# Reading a Binder Interface, Swap by Swap

The target is a HEPN domain-containing protein from Bacteria, possibly one domain of a longer chain. The binder is a 65-residue minibinder. All the structures here, and every verdict on binding, are computed rather than measured, so whether any of these designs really binds is unknown.

Target sequence: MPAFHEHIAKAQSIERALMNLDDQNADLWDWIAVVAFYAALHWVDAFLATLGRHPLNHRSRGQLVAILPIYGDYVELYVLSRQARYDAGHLERDEAMRARDFLLPQIRQWVQRQISGVP

Starting design: MSEERRKRLEANLESLRRFAKRNKNSPAYLELKDLFDALIEAAEYVIKNGLDEDVDDIMEEFLSR

This is the structural model for those sequences.
Amino acid sequence: MPAFHEHIAKAQSIERALMNLDDQNADLWDWIAVVAFYAALHWVDAFLATLGRHPLNHRSRGQLVAILPIYGDYVELYVLSRQARYDAGHLERDEAMRARDFLLPQIRQWVQRQISGVP
Amino acid sequence: MSEERRKRLEANLESLRRFAKRNKNSPAYLELKDLFDALIEAAEYVIKNGLDEDVDDIMEEFLSR
């Protein structure tokens, strides 16, 4: 399962970079949320790879995630990421911290429980 | 593409470009450079071609190369 291991490695790499973004710098709050979402995306894709699924876009990934218990967390994290990228408004610090410190870990931990027996 | 969507995308693209320029030598940014380059390229592509597609979907295509 090369795609599975590639997604895990990518998720972990993105999380390492995320933890080095200075959360006291208001200029980085938007991008903390963006990076948190893409870490979660790769955790989700690692899980989906164990089911033989390899979504190529947000629509198809969203359809697959919609039946999972993490859907609410995934959608909220996706929305925060989009607010940071495409809305005129600036993300508040507590929104960025929620993305990094709650939503992403909820998704990661759920995925880790699902894949704990995979070699 | 509606004019409102185009203006919103152009504003967000300009914001992202300024962020990338300010942080071009940051070690944390350099680890994420491929992600941000793909975002910029995808937004430019959507704007240039007037597409109604989600920038995130096009960005994922660039990242999978």

The starting design is three helices joined by loops, and each helix meets the target.

- Helix 1 lays Leu9 on the target's Tyr86, and Leu16 and Phe19 on its Trp31.
- Helix 2 places Leu32 against the target's Ala17 and Val35, Leu35 on Tyr38 and Phe36 on Trp31.
- Helix 3 is more polar. Its Asp56 and Glu60 form salt bridges with the target's Arg85 and Arg61.

Each step applies one or more swaps to the incumbent, the best design so far. A new design takes over only if it ranks better. Try to guess each outcome before reading on.

## Step 1: Positions 31, 35 and 57

Three swaps arrive together: leucine in place of Glu31, isoleucine in place of Leu35 and glutamate in place of Asp57. In the incumbent, Glu31 packs on the target's Ala17 and Leu35 on its Tyr38. Asp57 touches the target's Asn57 and His58, and its side chain hydrogen-bonds to the His58 backbone.

The trio is less likely to bind, by the model, and the incumbent stays. No reliable placement emerges, so there are no new contacts to read. One possible factor is the loss of charge at position 31, but the three swaps cannot be separated.

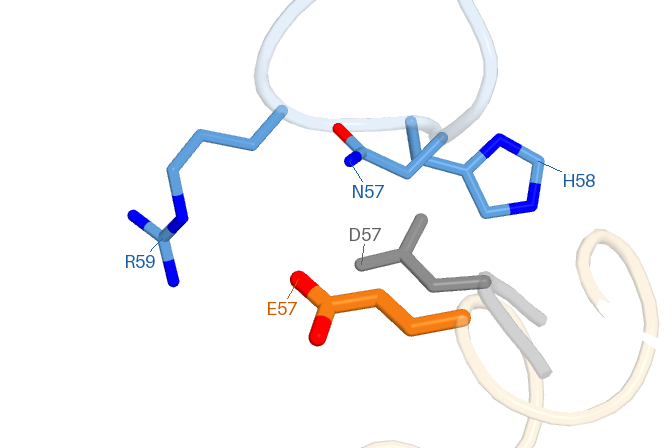
Glutamate in place of Asp57, with the old side chain gray, the new one orange and the target's Asn57, His58 and Arg59 blue. In every panel, a dashed line is a polar contact in that particular model; the text goes by what most predictions agree on, which may be fewer bonds.

## Step 2: Position 39

Here tyrosine goes in place of Leu39, a helix 2 residue that packs on the target's Arg85.

The swap is computed to be neutral, and the incumbent stays. Tyr39 keeps Arg85 and adds the target's Trp31. Elsewhere, Arg8 and Asn12 gain contacts, while Asp54 loses its hydrogen bond to the target's Tyr78. The larger aromatic ring probably explains the added reach to Trp31, but the gains and losses appear to offset each other.

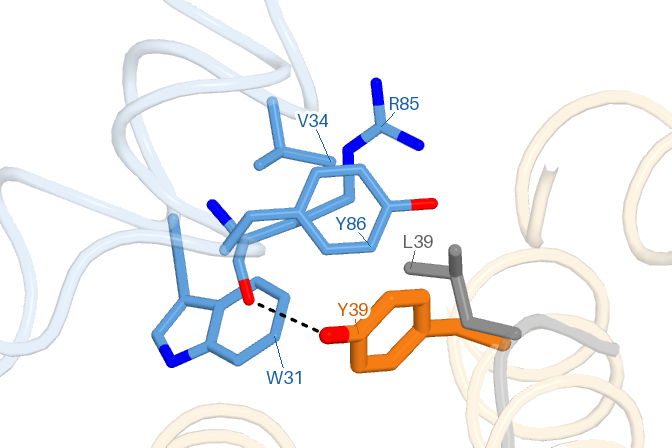
Tyrosine in place of Leu39, with the target's Trp31, Val34, Arg85 and Tyr86.

## Step 3: Positions 16, 59 and 60

This step combines alanine in place of Leu16, valine in place of Met59 and methionine in place of Glu60. Leu16 packs on the target's Trp31 and Met59 on its Tyr38. Glu60 packs on the target's Asn57 and His58, hydrogen-bonds to His58 and forms a salt bridge with Arg61.

Together they are predicted to stabilize the complex, and this design becomes the incumbent. Ala16 and Val59 keep their old partners. Met60 gives up the salt bridge and packs on the target's Leu41 and His58. A nonpolar side chain plausibly suits Leu41 better than a charged one, though the credit belongs to the trio.

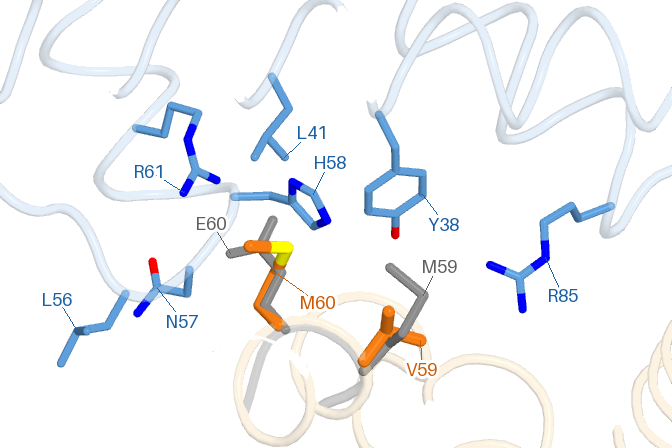
Valine in place of Met59 and methionine in place of Glu60, near the target's Tyr38, Leu41, Leu56, Asn57, His58, Arg61 and Arg85.

## Step 4: Positions 9 and 33

The swaps are valine in place of Leu9, which packs on the target's Tyr86, and arginine in place of Lys33, which has no steady contact with the target.

The pair is computed to make no real difference, and the incumbent stays. Val9 only grazes Tyr86, as expected of a shorter side chain, and Arg33 still finds no steady partner.

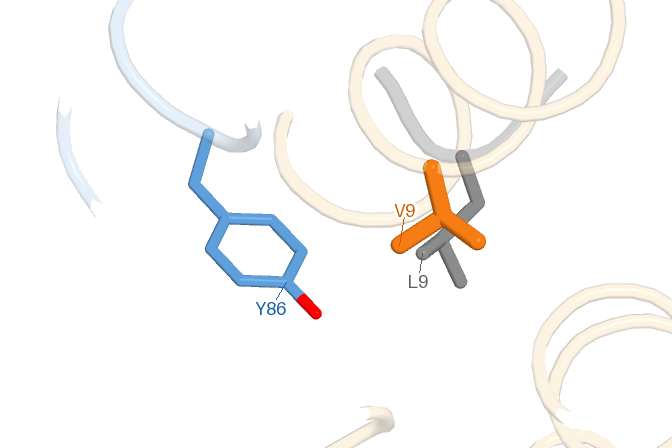
Valine in place of Leu9, beside the target's Tyr86.

## Step 5: Position 39 again

Glutamine goes in place of Leu39, which packs on the target's Arg85.

This single swap is predicted to destabilize the complex severely, and the incumbent stays. The model no longer settles on a binding position. Glutamine is polar, so it probably cannot replace leucine's nonpolar surface.

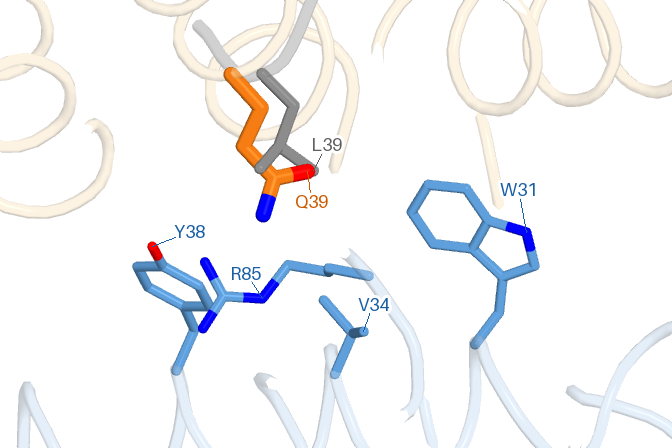
Glutamine in place of Leu39, with the target's Trp31, Val34, Tyr38 and Arg85.

## Step 6: Positions 36 and 39

Leucine goes in place of Phe36, which packs on the target's Trp31, and tryptophan in place of Leu39, which packs on its Arg85.

The pair is far less likely to bind, by the model, and the incumbent stays. Again there is no trustworthy arrangement to inspect. Tryptophan is much bulkier than leucine and may crowd the site, but the loss of the Phe36 ring could matter as much.

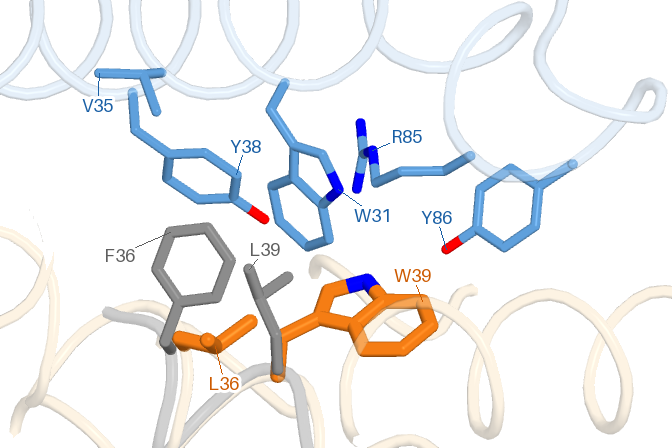
Leucine in place of Phe36 and tryptophan in place of Leu39, with the target's Trp31, Val35, Tyr38, Arg85 and Tyr86.

## Step 7: Position 35

Phenylalanine goes in place of Leu35, which sits in helix 2 against the target's Val35 and Tyr38.

The swap is computed to be strongly unfavorable, and the incumbent stays. The predicted interface loses its definition. Since this swap is made alone, the result belongs to position 35, where the larger ring probably does not fit.

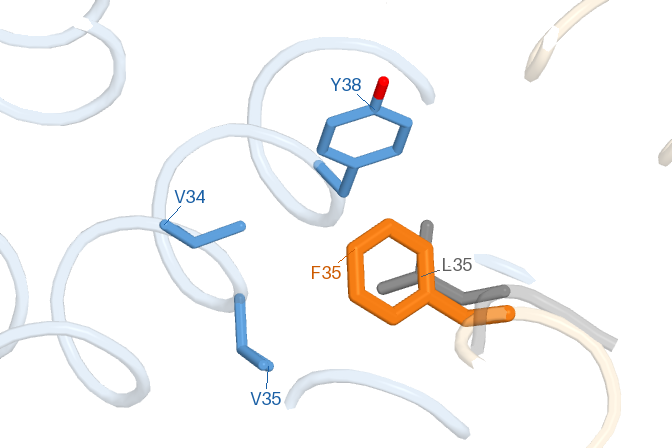
Phenylalanine in place of Leu35, with the target's Val34, Val35 and Tyr38.

## Step 8: Positions 19 and 32

Leucine goes in place of Phe19, which packs on the target's Leu21 and Leu28. Phenylalanine goes in place of Leu32, which packs on its Ile14, Ala17 and Val35.

The pair is predicted to destabilize the complex by a wide margin, and the incumbent stays. No dependable contacts remain to compare. Extra bulk at position 32 is one possible cause and the lost ring at position 19 another.

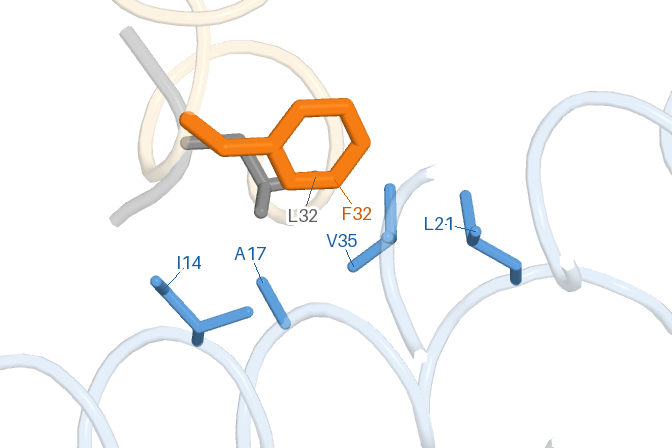
Phenylalanine in place of Leu32, with the target's Ile14, Ala17, Leu21 and Val35.

## Step 9: Positions 57 and 60

Tyrosine goes in place of Asp57, which packs on the target's Asn57 and whose side chain hydrogen-bonds to the His58 backbone. Tryptophan goes in place of Met60, which packs on the target's Leu41 and His58.

The double swap is far less likely to bind, by the model, and the incumbent stays. The binder has no clear predicted seat. Tyrosine removes a negative charge and tryptophan adds bulk, and either could be responsible.

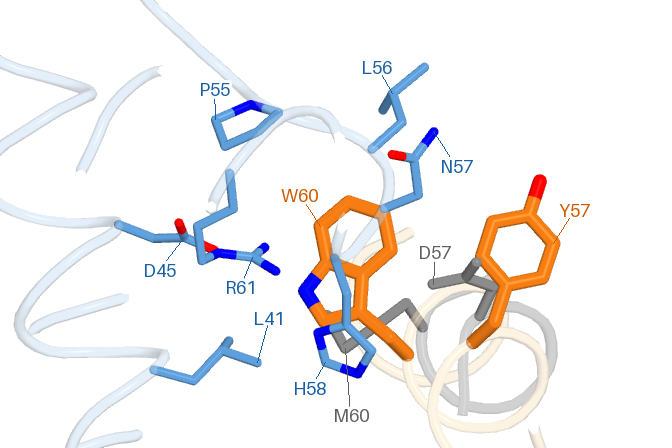
Tyrosine in place of Asp57 and tryptophan in place of Met60, near the target's Leu41, Asp45, Pro55, Leu56, Asn57, His58 and Arg61.

## Step 10: Positions 12 and 31

Serine goes in place of Asn12, which packs on the target's Arg85, and aspartate in place of Glu31. Glu31 packs on the target's Ser13 and Ala17, hydrogen-bonds to Ser13 and forms a salt bridge with Arg16.

The pair is computed to be favorable, and it becomes the incumbent. Asp31 keeps Ser13 and the Arg16 salt bridge. The side chain of Ser12 hydrogen-bonds to the Arg85 backbone, and Ser12 also packs on the target's Tyr86. Keeping the negative charge opposite Arg16 probably helps, but the two swaps share the credit.

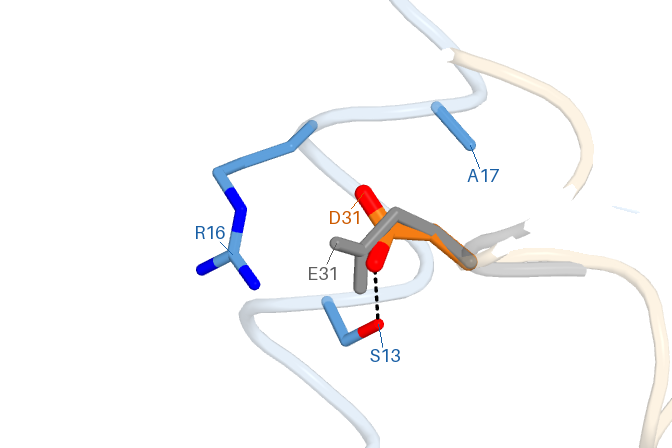
Aspartate in place of Glu31, with the target's Ser13, Arg16 and Ala17.

## Step 11: Position 36

Methionine goes in place of Phe36, which packs on the target's Trp31 and Val35.

This one swap makes the design far more likely to bind, by the model, and it becomes the incumbent. Met36 itself keeps only Trp31, while the neighboring Leu39 now packs on both Trp31 and Arg85. Methionine is nonpolar but has no ring, which may leave more room nearby. The contacts alone do not explain so large a gain.

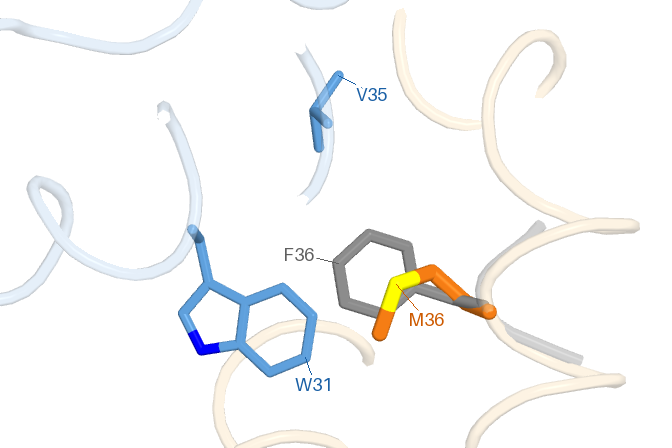
Methionine in place of Phe36, with the target's Trp31 and Val35.

## Step 12: Position 8

Leucine goes in place of Arg8, which makes only faint contact with the target's Tyr86 and Ala88.

The swap is computed to be unfavorable, and the incumbent stays. Leu8 still only skims Tyr86 and loses Ala88. The arginine's charge is given up with no firm nonpolar contact in return, which may be the reason.

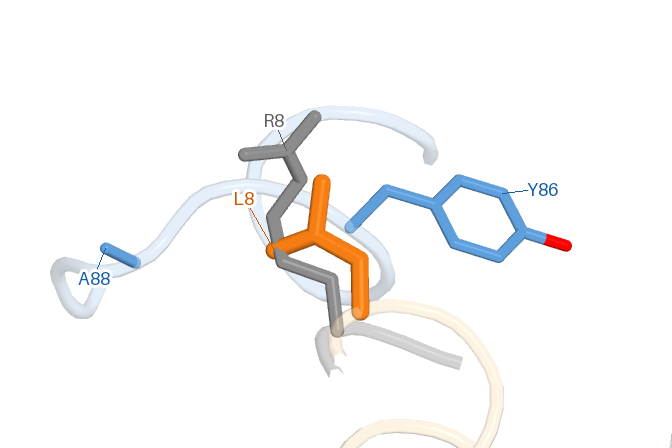
Leucine in place of Arg8, with the target's Tyr86 and Ala88.

## Step 13: Positions 8 and 39

Leucine in place of Arg8 returns, now with tyrosine in place of Leu39. Arg8 brushes the target's Tyr86 and Ala88, while Leu39 packs on its Trp31, Tyr38 and Arg85.

The combination is predicted to stabilize the complex, and it becomes the incumbent. Leu8 now packs properly on Tyr86, and Tyr39 keeps all three of its predecessor's partners. Leu8 alone scored poorly on this same background, so the gain depends on Tyr39 being present. Tyrosine can offer both a ring and a polar group here, which may help.

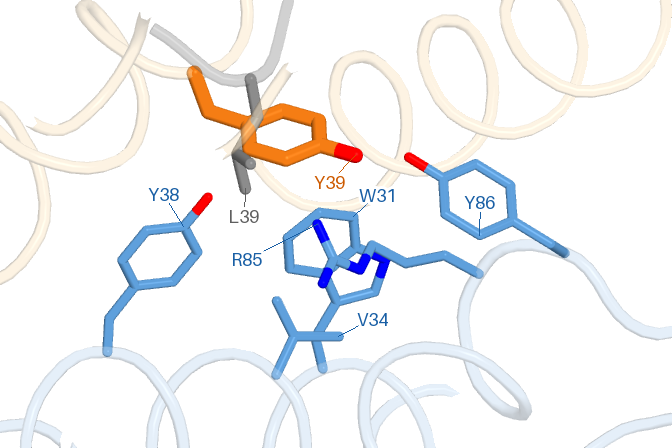
Tyrosine in place of Leu39, with the target's Trp31, Val34, Tyr38, Arg85 and Tyr86.

## Step 14: Positions 31, 35 and 63

Three swaps come together: asparagine in place of Asp31, glutamate in place of Leu35 and isoleucine in place of Leu63. Asp31 packs on the target's Ser13 and Ala17, bonds to Ser13 through both backbone and side chain, and forms a salt bridge with Arg16. Leu35 packs on the target's Ile14 and Tyr38, and Leu63 on its Lys10.

The trio is predicted to destabilize the complex badly, and the incumbent stays. The model offers no convincing bound structure. A charged glutamate among nonpolar neighbors is a likely problem, as is the lost charge at position 31, but neither is isolated.

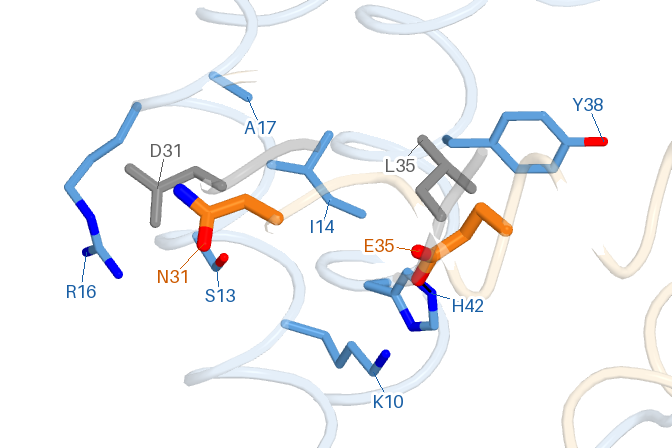
Asparagine in place of Asp31 and glutamate in place of Leu35, with the target's Lys10, Ser13, Ile14, Arg16, Ala17, Tyr38 and His42.

## Step 15: Positions 22 and 31

Lysine goes in place of Arg22, which forms a salt bridge with the target's Asp27. Asparagine again goes in place of Asp31, with its bonds to Ser13 and its salt bridge to Arg16.

The pair is far less likely to bind, by the model, and the incumbent stays. Lys22 keeps its salt bridge, but Asn31 keeps only its packing on the target's Ala17. Asparagine carries no charge to pair with Arg16, so position 31 is the likelier source of the loss.

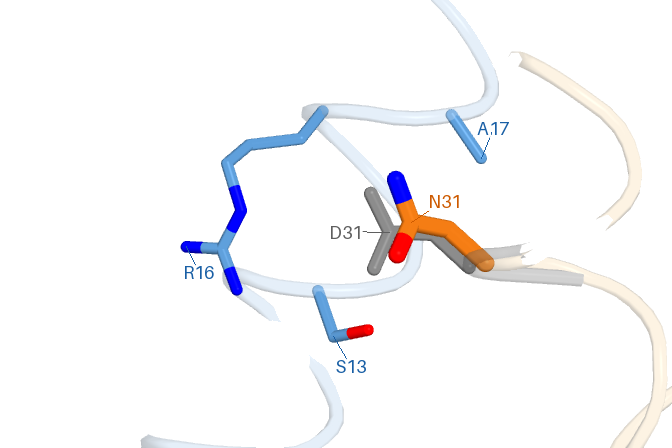
Asparagine in place of Asp31, with the target's Ser13, Arg16 and Ala17.

## Step 16: Positions 23 and 61

Isoleucine goes in place of Asn23, which lightly touches the target's Leu28, and lysine in place of Glu61, which has no steady contact.

The pair is computed to be favorable, and it becomes the incumbent. Both new side chains make only slight contact, Ile23 with the target's Leu21 and Lys61 with its Leu56. Nearby, Arg22, Pro27 and Ala28 each gain a packing contact. These modest changes do not clearly explain the improvement.

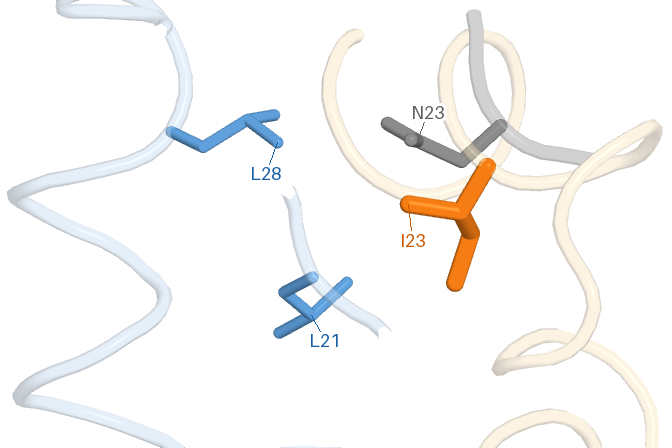
Isoleucine in place of Asn23, with the target's Leu21 and Leu28.

## Step 17: Positions 27 and 39

Histidine goes in place of Pro27, which packs on the target's Asn20. Leucine goes in place of Tyr39, which packs on the target's Trp31, Tyr38 and Arg85 and hydrogen-bonds to Arg85.

The pair is predicted to destabilize the complex, and the incumbent stays. His27 finds no steady partner. Leu39 keeps the packing but, being nonpolar, cannot keep the hydrogen bond. Either loss could contribute.

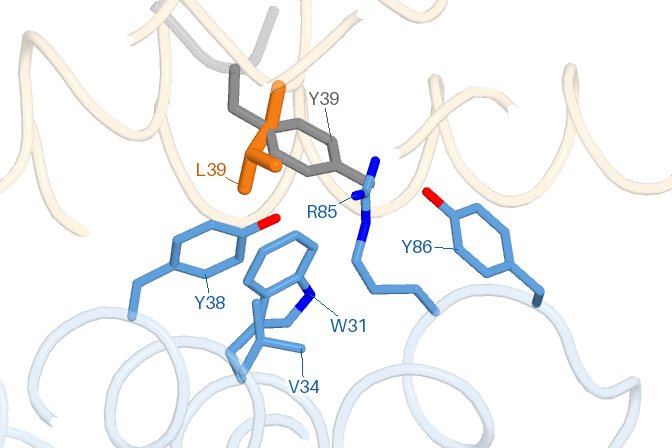
Leucine in place of Tyr39, with the target's Trp31, Val34, Tyr38, Arg85 and Tyr86.

## The final design

The design from Step 16 finishes as the best. By the model, it is far more likely to bind than the starting design. It carries Leu8, Ser12, Ala16, Ile23, Asp31, Met36, Tyr39, Val59, Met60 and Lys61.

Final design: MSEERRKLLEASLESARRFAKRIKNSPAYLDLKDLMDAYIEAAEYVIKNGLDEDVDDIVMKFLSR

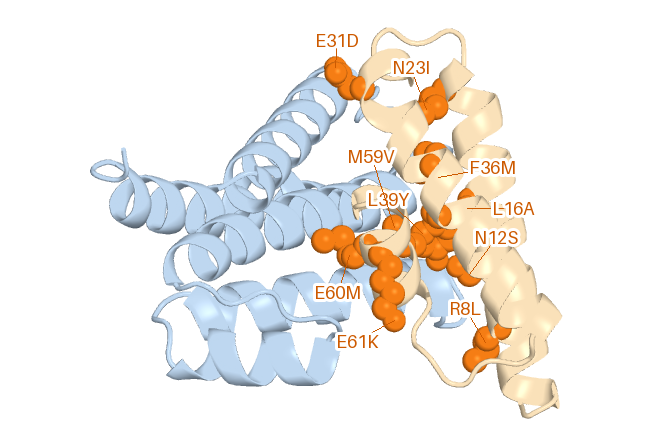
The whole final complex, with the target pale blue, the binder pale orange and the side chains that differ from the start as orange spheres.

## What this target wants from a binder

The predictions favor a nonpolar center on helix 2, with charged and polar contacts around it.

**Helix 2** carries the clearest lessons. At position 35, facing the target's Ile14, Val35 and Tyr38, leucine is favored and phenylalanine alone is strongly disfavored. At position 36, against Trp31, methionine clearly beats phenylalanine. At position 39, tyrosine does best alongside Leu8, leucine is workable and glutamine is strongly disfavored. At position 31, near Arg16 and Ser13, the predictions favor an acid. Every design that loses that charge ranks lower, though always with other swaps present.

**Helix 1** favors nonpolar contact with the target's Tyr86, Trp31 and Leu28, through Leu8, Leu9, Ala16 and Phe19. Leu8 pays off only with Tyr39 in place.

**Helix 3** seems to favor Asp57 beside the target's His58, and a nonpolar, moderately sized Met60 near Leu41. The evidence at both positions comes from combined swaps.

What the predictions advise against is extra bulk at position 35, an uncharged polar side chain at position 39, and, with less certainty, loss of the acid at position 31. They also suggest testing neighboring positions together, since a swap that fails alone may succeed with the right partner.